The target was a DUF5753 domain-containing protein from Streptomyces.

Target sequence: MGPDPAAEMMEDSFHREFVSQLRPFDMAQVSTPRYMSSIRMTPVRKSLEVWFHDLTIMETPPYPVAYTKLDLAFVEYQEAVLLTKGLRGWQYLFADVSLADPGMSDIGETLEQGFEVLPAIFPDDDFSPLIERLEARL

Starting minibinder sequence: SRKELLKRIKERVARFVRGFKGGDDELVKAAYELMKEIYKELKDNLNPKDVAESFVEAIKLLGQEAKAKGISFETIMLVIAAALDVKNN

Predicted structure:
């Protein structure tokens, strides 16, 4: 997959360069992408950054607003998918973000409801570490 | 009353899942539309806190009934994700 096509429409040259460095590896499984996780490819970096983009969030200055760096290596990302059951927004549990901020409150509420629902459906799974990550960000 | 409303909603959810005959993609879409109707009814009759609590209870039952019916894990999570997204539309 080539660079994010939106990069060619960006006015900010720094934001355009940043977006052009992203290589998607995880997108929504439905017919229309709702999120994108990417490895950031730069010539000088030894370790590959993992970035998450919620495609429902409008990009505004200062860029990048809709992109979030994850504190996960690529392999750790794959493990976290299994632990979270792919719950929408789970990626934010591994980022330095506040889910209490007004722009993030719907995502925070959705995650809270998800971790209230999931134990009722999957009672043998231990969601406590993920709930702790959520509570730290509320 | 809130208890009577929630009981009726839970019965509606259970009947929906148990009676559904379509494929997985159709189930996800139909569950979303059902949960939209339920959310609207809750908002029309209850305060915001009770709406949130009652809606979560309906989603729990939706997922539990789907699991009991043998619906795949992947489809159950799509159904739950769609239901949780109802309040954002």

All structures and binding outcomes described here were computed, not measured.

The first step, G63L, was predicted to weaken binding greatly relative to the starting design, which served as the template (the best design so far). Gly63, in binder helix 3, had only grazed target Ile121. With leucine there, no reliable bound pose emerged, suggesting little room for a side chain.

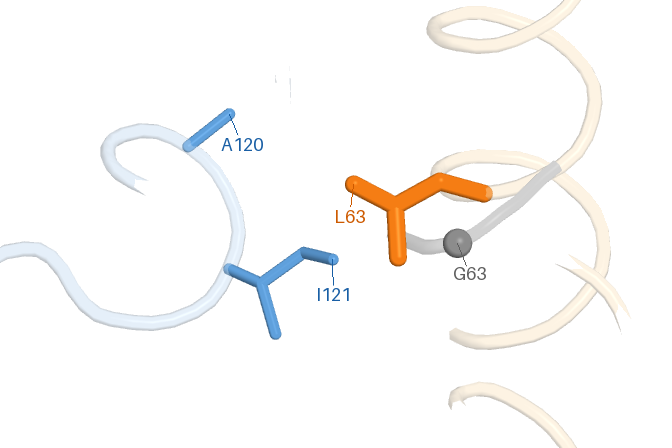
G63L beside target Ala120 and Ile121, with the old residue in gray, the new one in orange and target residues in blue. In every panel, a dashed line is a polar contact in that particular model; the text goes by what most predictions agree on, which may be fewer bonds.

V56Y also brought a large predicted weakening of binding. Val56, in binder helix 3, had rested against target Gln113 and Glu116, whereas the tyrosine variant could not be placed with confidence. The aromatic ring may have been too bulky for this site.

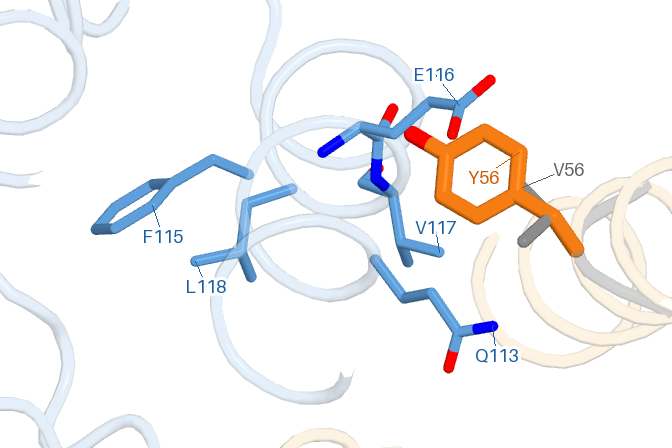
V56Y laid onto the template's pose, near target Gln113, Glu116 and Val117.

Predicted binding was about the same with L78I, and the swap was not kept. In binder helix 4, isoleucine lost leucine's faint contact with target Val30. Elsewhere, binder Lys60 gained a salt bridge to target Glu116, while binder Glu57 brought a like charge close to that same residue.

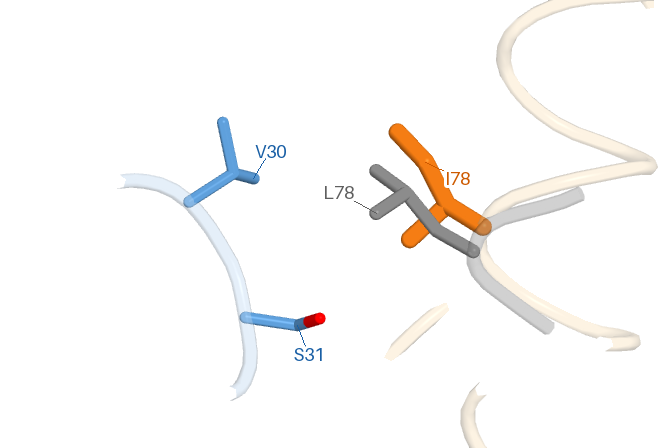
L78I with target Val30 and Ser31.

The next step, G63I, was predicted to weaken binding severely. As with leucine, the light touch of binder Gly63 on target Ile121 gave way to an uncertain pose, so moving the side chain's branch point apparently did not relieve the crowding.

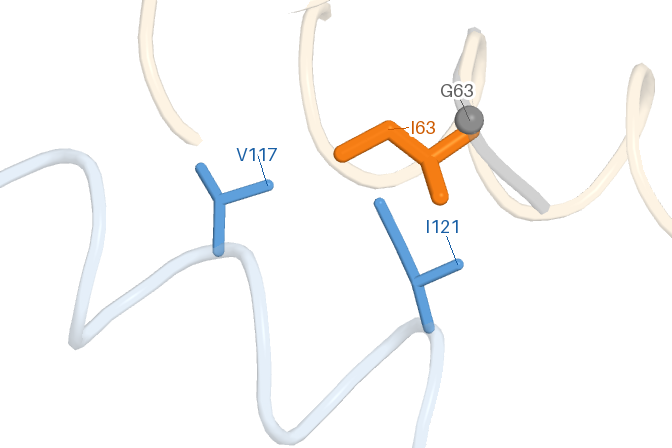
G63I overlaid on the template's pose, with target Val117 and Ile121.

K87V weakened predicted binding. Lys87, in a binder loop, had lain against target Glu109 and hydrogen-bonded to target Thr110. Valine, which is short and has no side-chain donor, managed only a glancing contact with target Gln113.

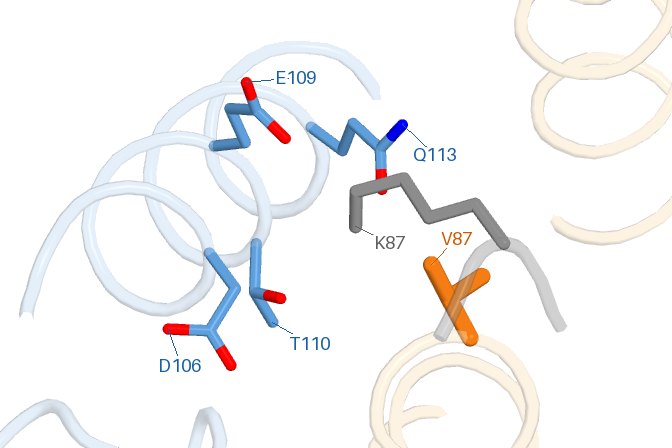
K87V among target Asp106, Glu109, Thr110 and Gln113.

With V56N, binding was predicted to weaken sharply. The packing of binder Val56 against target Gln113 and Glu116 was replaced by no dependable pose. Asparagine is close to valine in size, so this result and the tyrosine one together suggested a need for a side chain both compact and nonpolar.

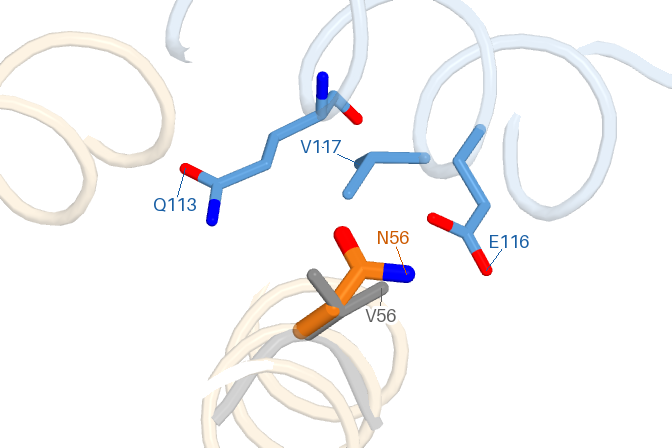
V56N laid onto the template's pose, beside target Gln113, Glu116 and Val117.

The K67W swap was predicted to weaken binding. Lys67, in binder helix 3, had hydrogen-bonded to the backbone of target Ile121. Tryptophan leaned on target Phe122 instead, and binder Gln64 gained packing against target Ala120, but these contacts seemingly did not repay the lost bond.

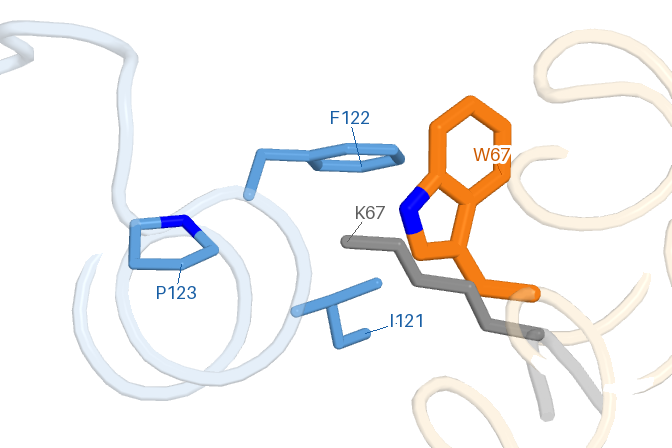
K67W with target Ile121, Phe122 and Pro123.

F73E was predicted to strengthen binding, and this variant became the template. In binder helix 4, glutamate preserved phenylalanine's packing against target Lys85 and Phe122 and added a salt bridge to that lysine, which probably outweighed the like charge of nearby target Asp125. Binder Gln64 and Lys67 also gained packing against target Ala120 and Ile121, respectively.

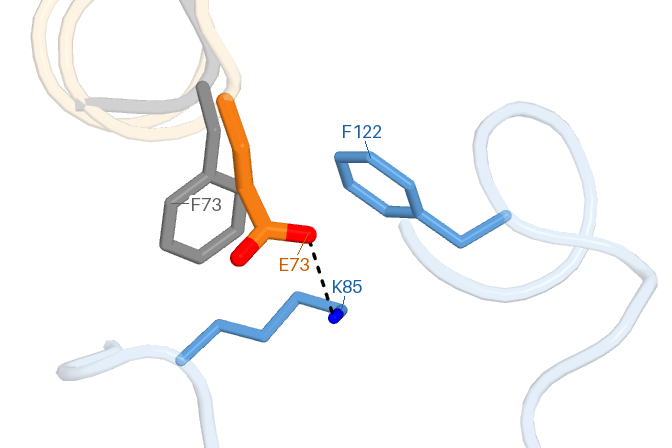
F73E beside target Lys85 and Phe122.

On the new template, K21S left predicted binding essentially unchanged and was not carried forward. Neither lysine nor serine at this binder loop position made lasting contact with the target, although binder Ile76 settled against target Phe122 in the variant.

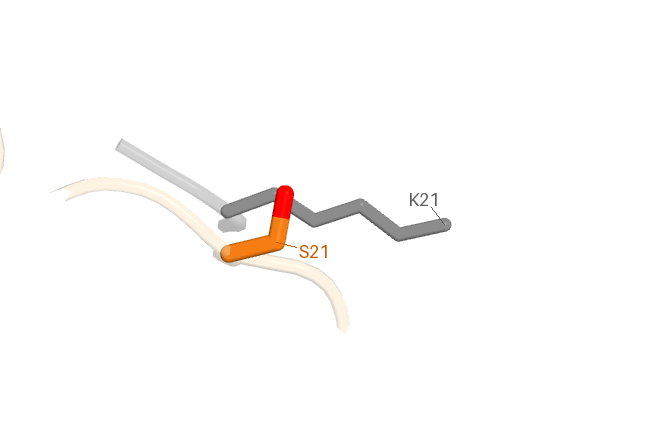
K21S, with no target residue close enough to be drawn.

Q64D greatly weakened predicted binding. Gln64, in binder helix 3, had hydrogen-bonded to the backbone of target Ala120 and packed against that residue and neighboring Ile121. Aspartate, shorter and unable to donate such a bond, only brushed the pair. Binder Lys67, Glu73 and Lys87 lost packing too, suggesting that the interface had loosened more widely.

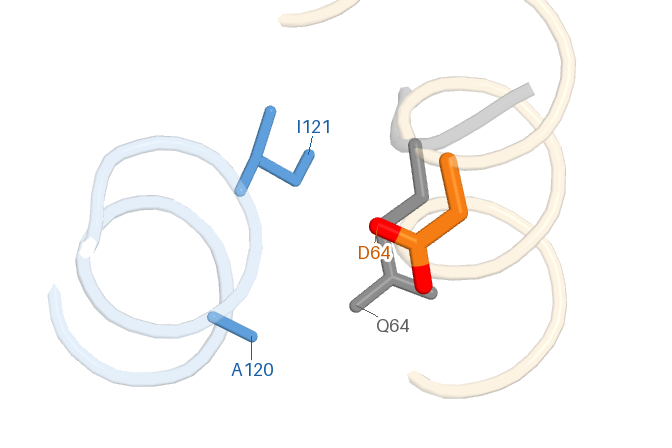
Q64D with target Ala120 and Ile121.

Binding was predicted to weaken with D85V. Asp85, in binder helix 4, had formed a salt bridge with target Arg88, which valine scarcely reached. Loss of the charge pair was the likely cost.

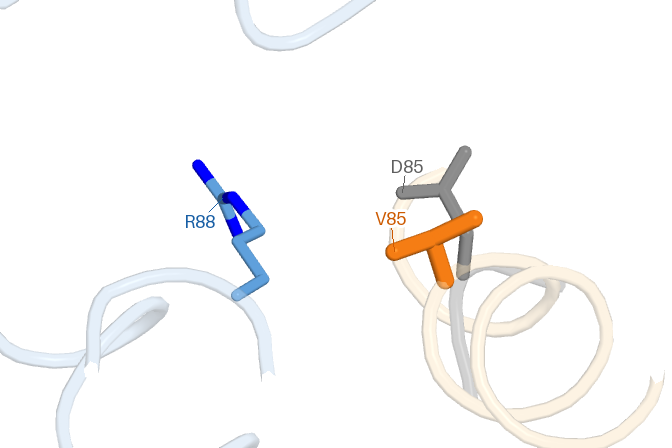
D85V beside target Arg88.

G63Y was predicted to weaken binding by a wide margin. Once again, a large residue in place of binder Gly63, next to target Ile121, left no trustworthy pose. Helix 3 seemed to pass too close to the target here for either aliphatic or aromatic bulk.

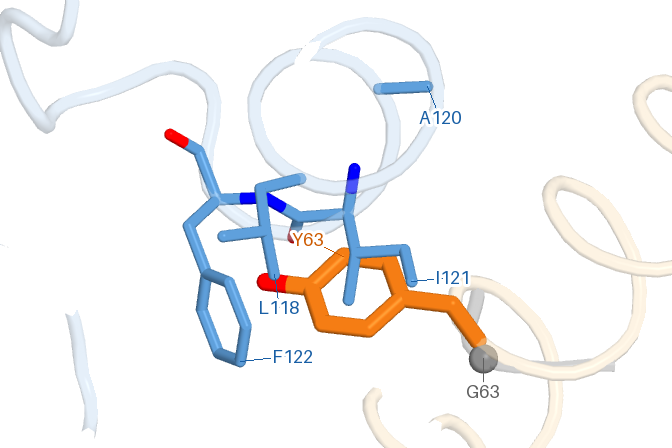
G63Y overlaid on the template's pose, with target Leu118, Ala120, Ile121 and Phe122.

A steep weakening of predicted binding followed I76D. Ile76, in binder helix 4, had made only light contact with target Ile121 and Phe122, yet the aspartate variant could not be positioned reliably. Burying a charge beside these hydrophobic residues may have been costly, or the swap may have disturbed the binder's own fold.

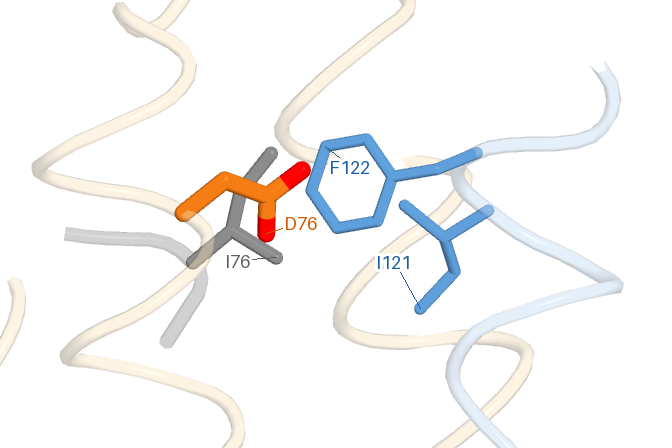
I76D near target Ile121 and Phe122.

M77E made little difference to predicted binding, so the template kept methionine. In binder helix 4, glutamate still lay against target Lys85 but traded target Leu118 for Phe122. Binder Leu84 gained contact with target Gly114 while binder Gln64 and Lys67 lost packing, and these shifts may have balanced out.

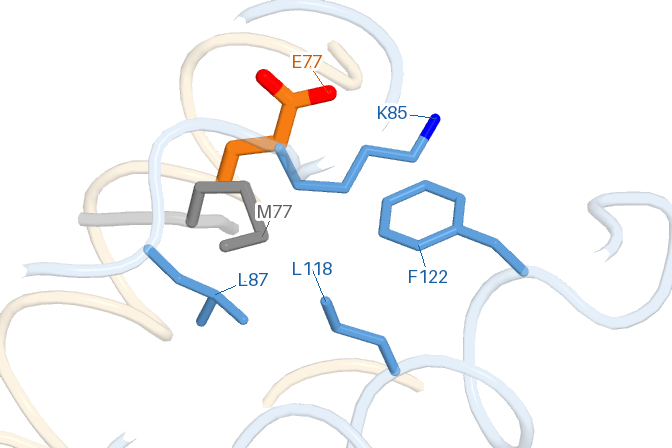
M77E among target Lys85, Leu87, Leu118 and Phe122.

The A81N swap was predicted to strengthen binding and joined F73E in the template. Ala81, in binder helix 4, had made no consistent target contact. Asparagine hydrogen-bonded to the backbone of target Gly86 and Arg88 and packed against target Leu87 and Arg88, its small amide apparently well matched to this loop. Binder Glu73 also no longer sat close to target Asp125.

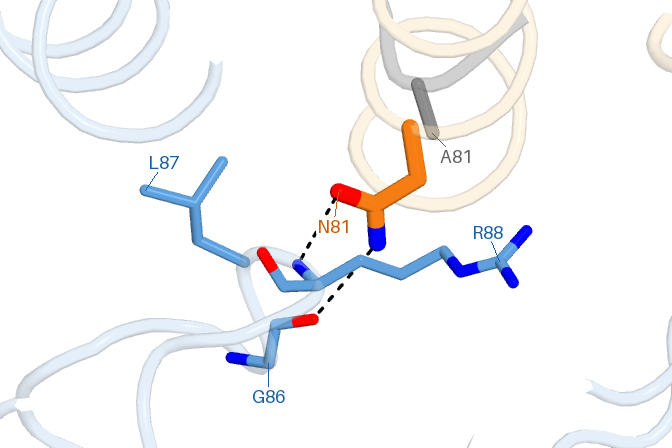
A81N with target Gly86, Leu87 and Arg88.

K60Y weakened predicted binding relative to this template. Lys60, in binder helix 3, had stretched across target Glu116, Val117 and Ala120, whereas tyrosine retained only the alanine contact. Binder Ile80 also lost its packing against target Val117. A rigid ring probably followed this surface less well than a flexible chain.

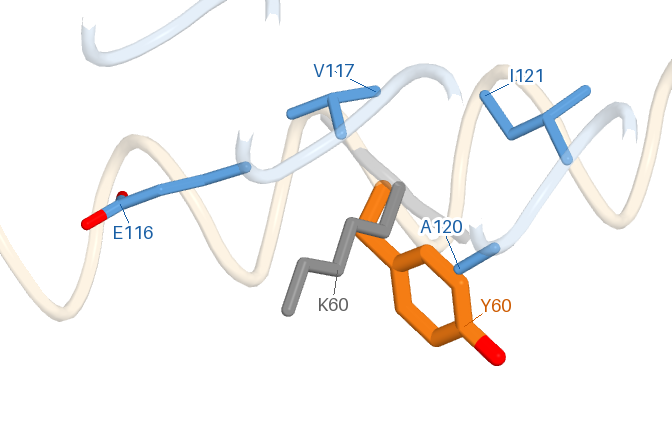
K60Y beside target Glu116, Val117, Ala120 and Ile121.

With D85E, predicted binding held about level, and the binder kept aspartate. Glutamate maintained the salt bridge to target Arg88 and added packing against it. Set beside the valine result, this suggested that negative charge mattered more than length here.

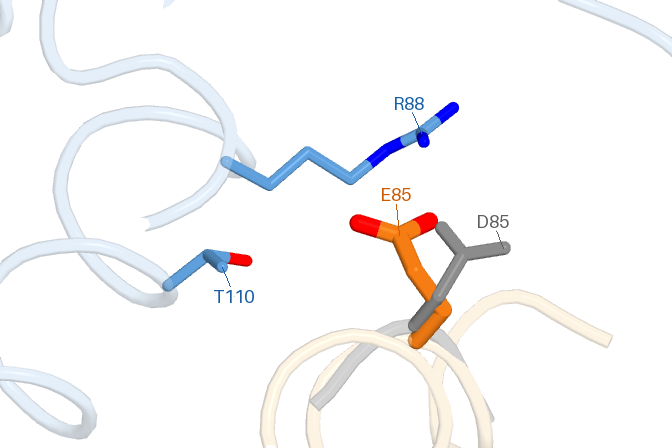
D85E with target Arg88 and Thr110.

N81Y was predicted to weaken binding drastically. Binder Asn81 had bonded to the backbone of target Gly86 and Arg88 and nestled against that loop, but tyrosine merely skimmed the arginine. Alanine had apparently offered too little here, and tyrosine was probably too large to fit.

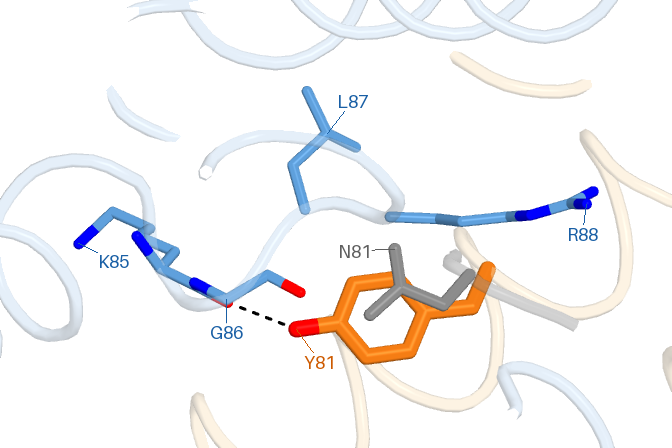
N81Y near target Lys85, Gly86, Leu87 and Arg88.

L78Q had no appreciable effect on predicted binding and was not adopted. Neither leucine nor glutamine at this spot in binder helix 4 held a steady target contact, in keeping with the earlier tolerance of isoleucine.

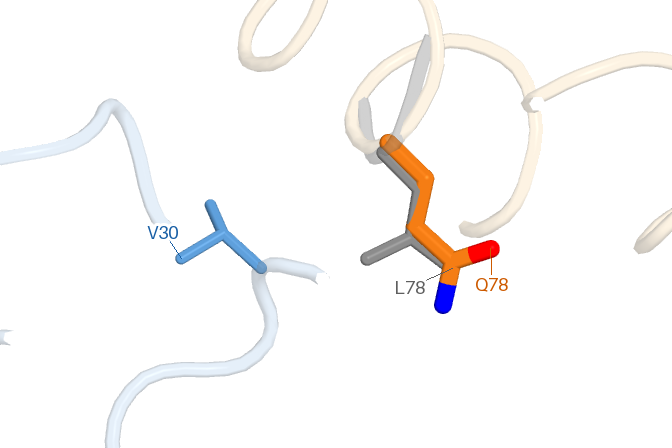
L78Q with target Val30.

The best design overall carried F73E/A81N. It had a confidently modelled interface and was predicted to bind far more strongly than the starting design.

Final sequence: SRKELLKRIKERVARFVRGFKGGDDELVKAAYELMKEIYKELKDNLNPKDVAESFVEAIKLLGQEAKAKGISEETIMLVINAALDVKNN

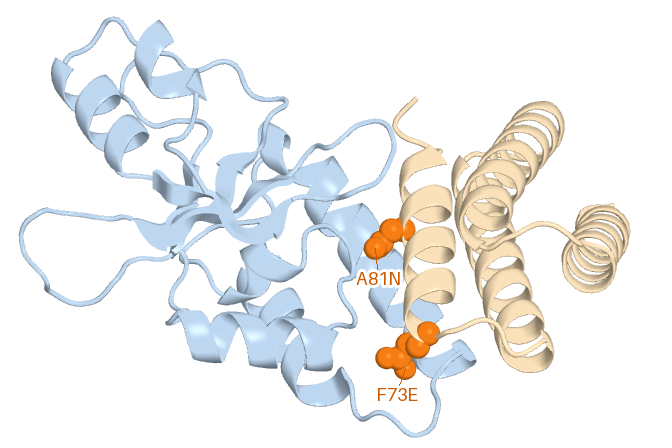
The whole final complex, with the target in pale blue, the binder in pale orange and the F73E/A81N side chains as orange spheres.

Against this target, the predictions favored a binder whose helix 4 met the target's Lys85 to Arg88 loop with matching polar groups: glutamate at binder position 73 for the lysine, asparagine at 81 for the loop backbone, and either acidic residue at 85 for the arginine. Along binder helix 3, they favored compact, nonpolar Val56, flexible Lys60 and glycine at 63, with Gln64 and Lys67 as hydrogen-bond donors to the backbone of target Ala120 and Ile121. Hydrophobic binder Ile76 was preferred against target Phe122, and long, polar binder Lys87 near target Glu109 and Thr110. Binder Ile59, Ile80 and Leu84 supplied further packing but were never varied, while binder positions 21, 77 and 78 tolerated the swaps tried.

The predictions argued most strongly against bulky side chains at binder positions 56, 63 and 81, asparagine at 56, and aspartate at 64 or 76. They also disfavored aromatic rings in place of the lysines at 60 and 67, and valine in place of the charged residues at 85 and 87.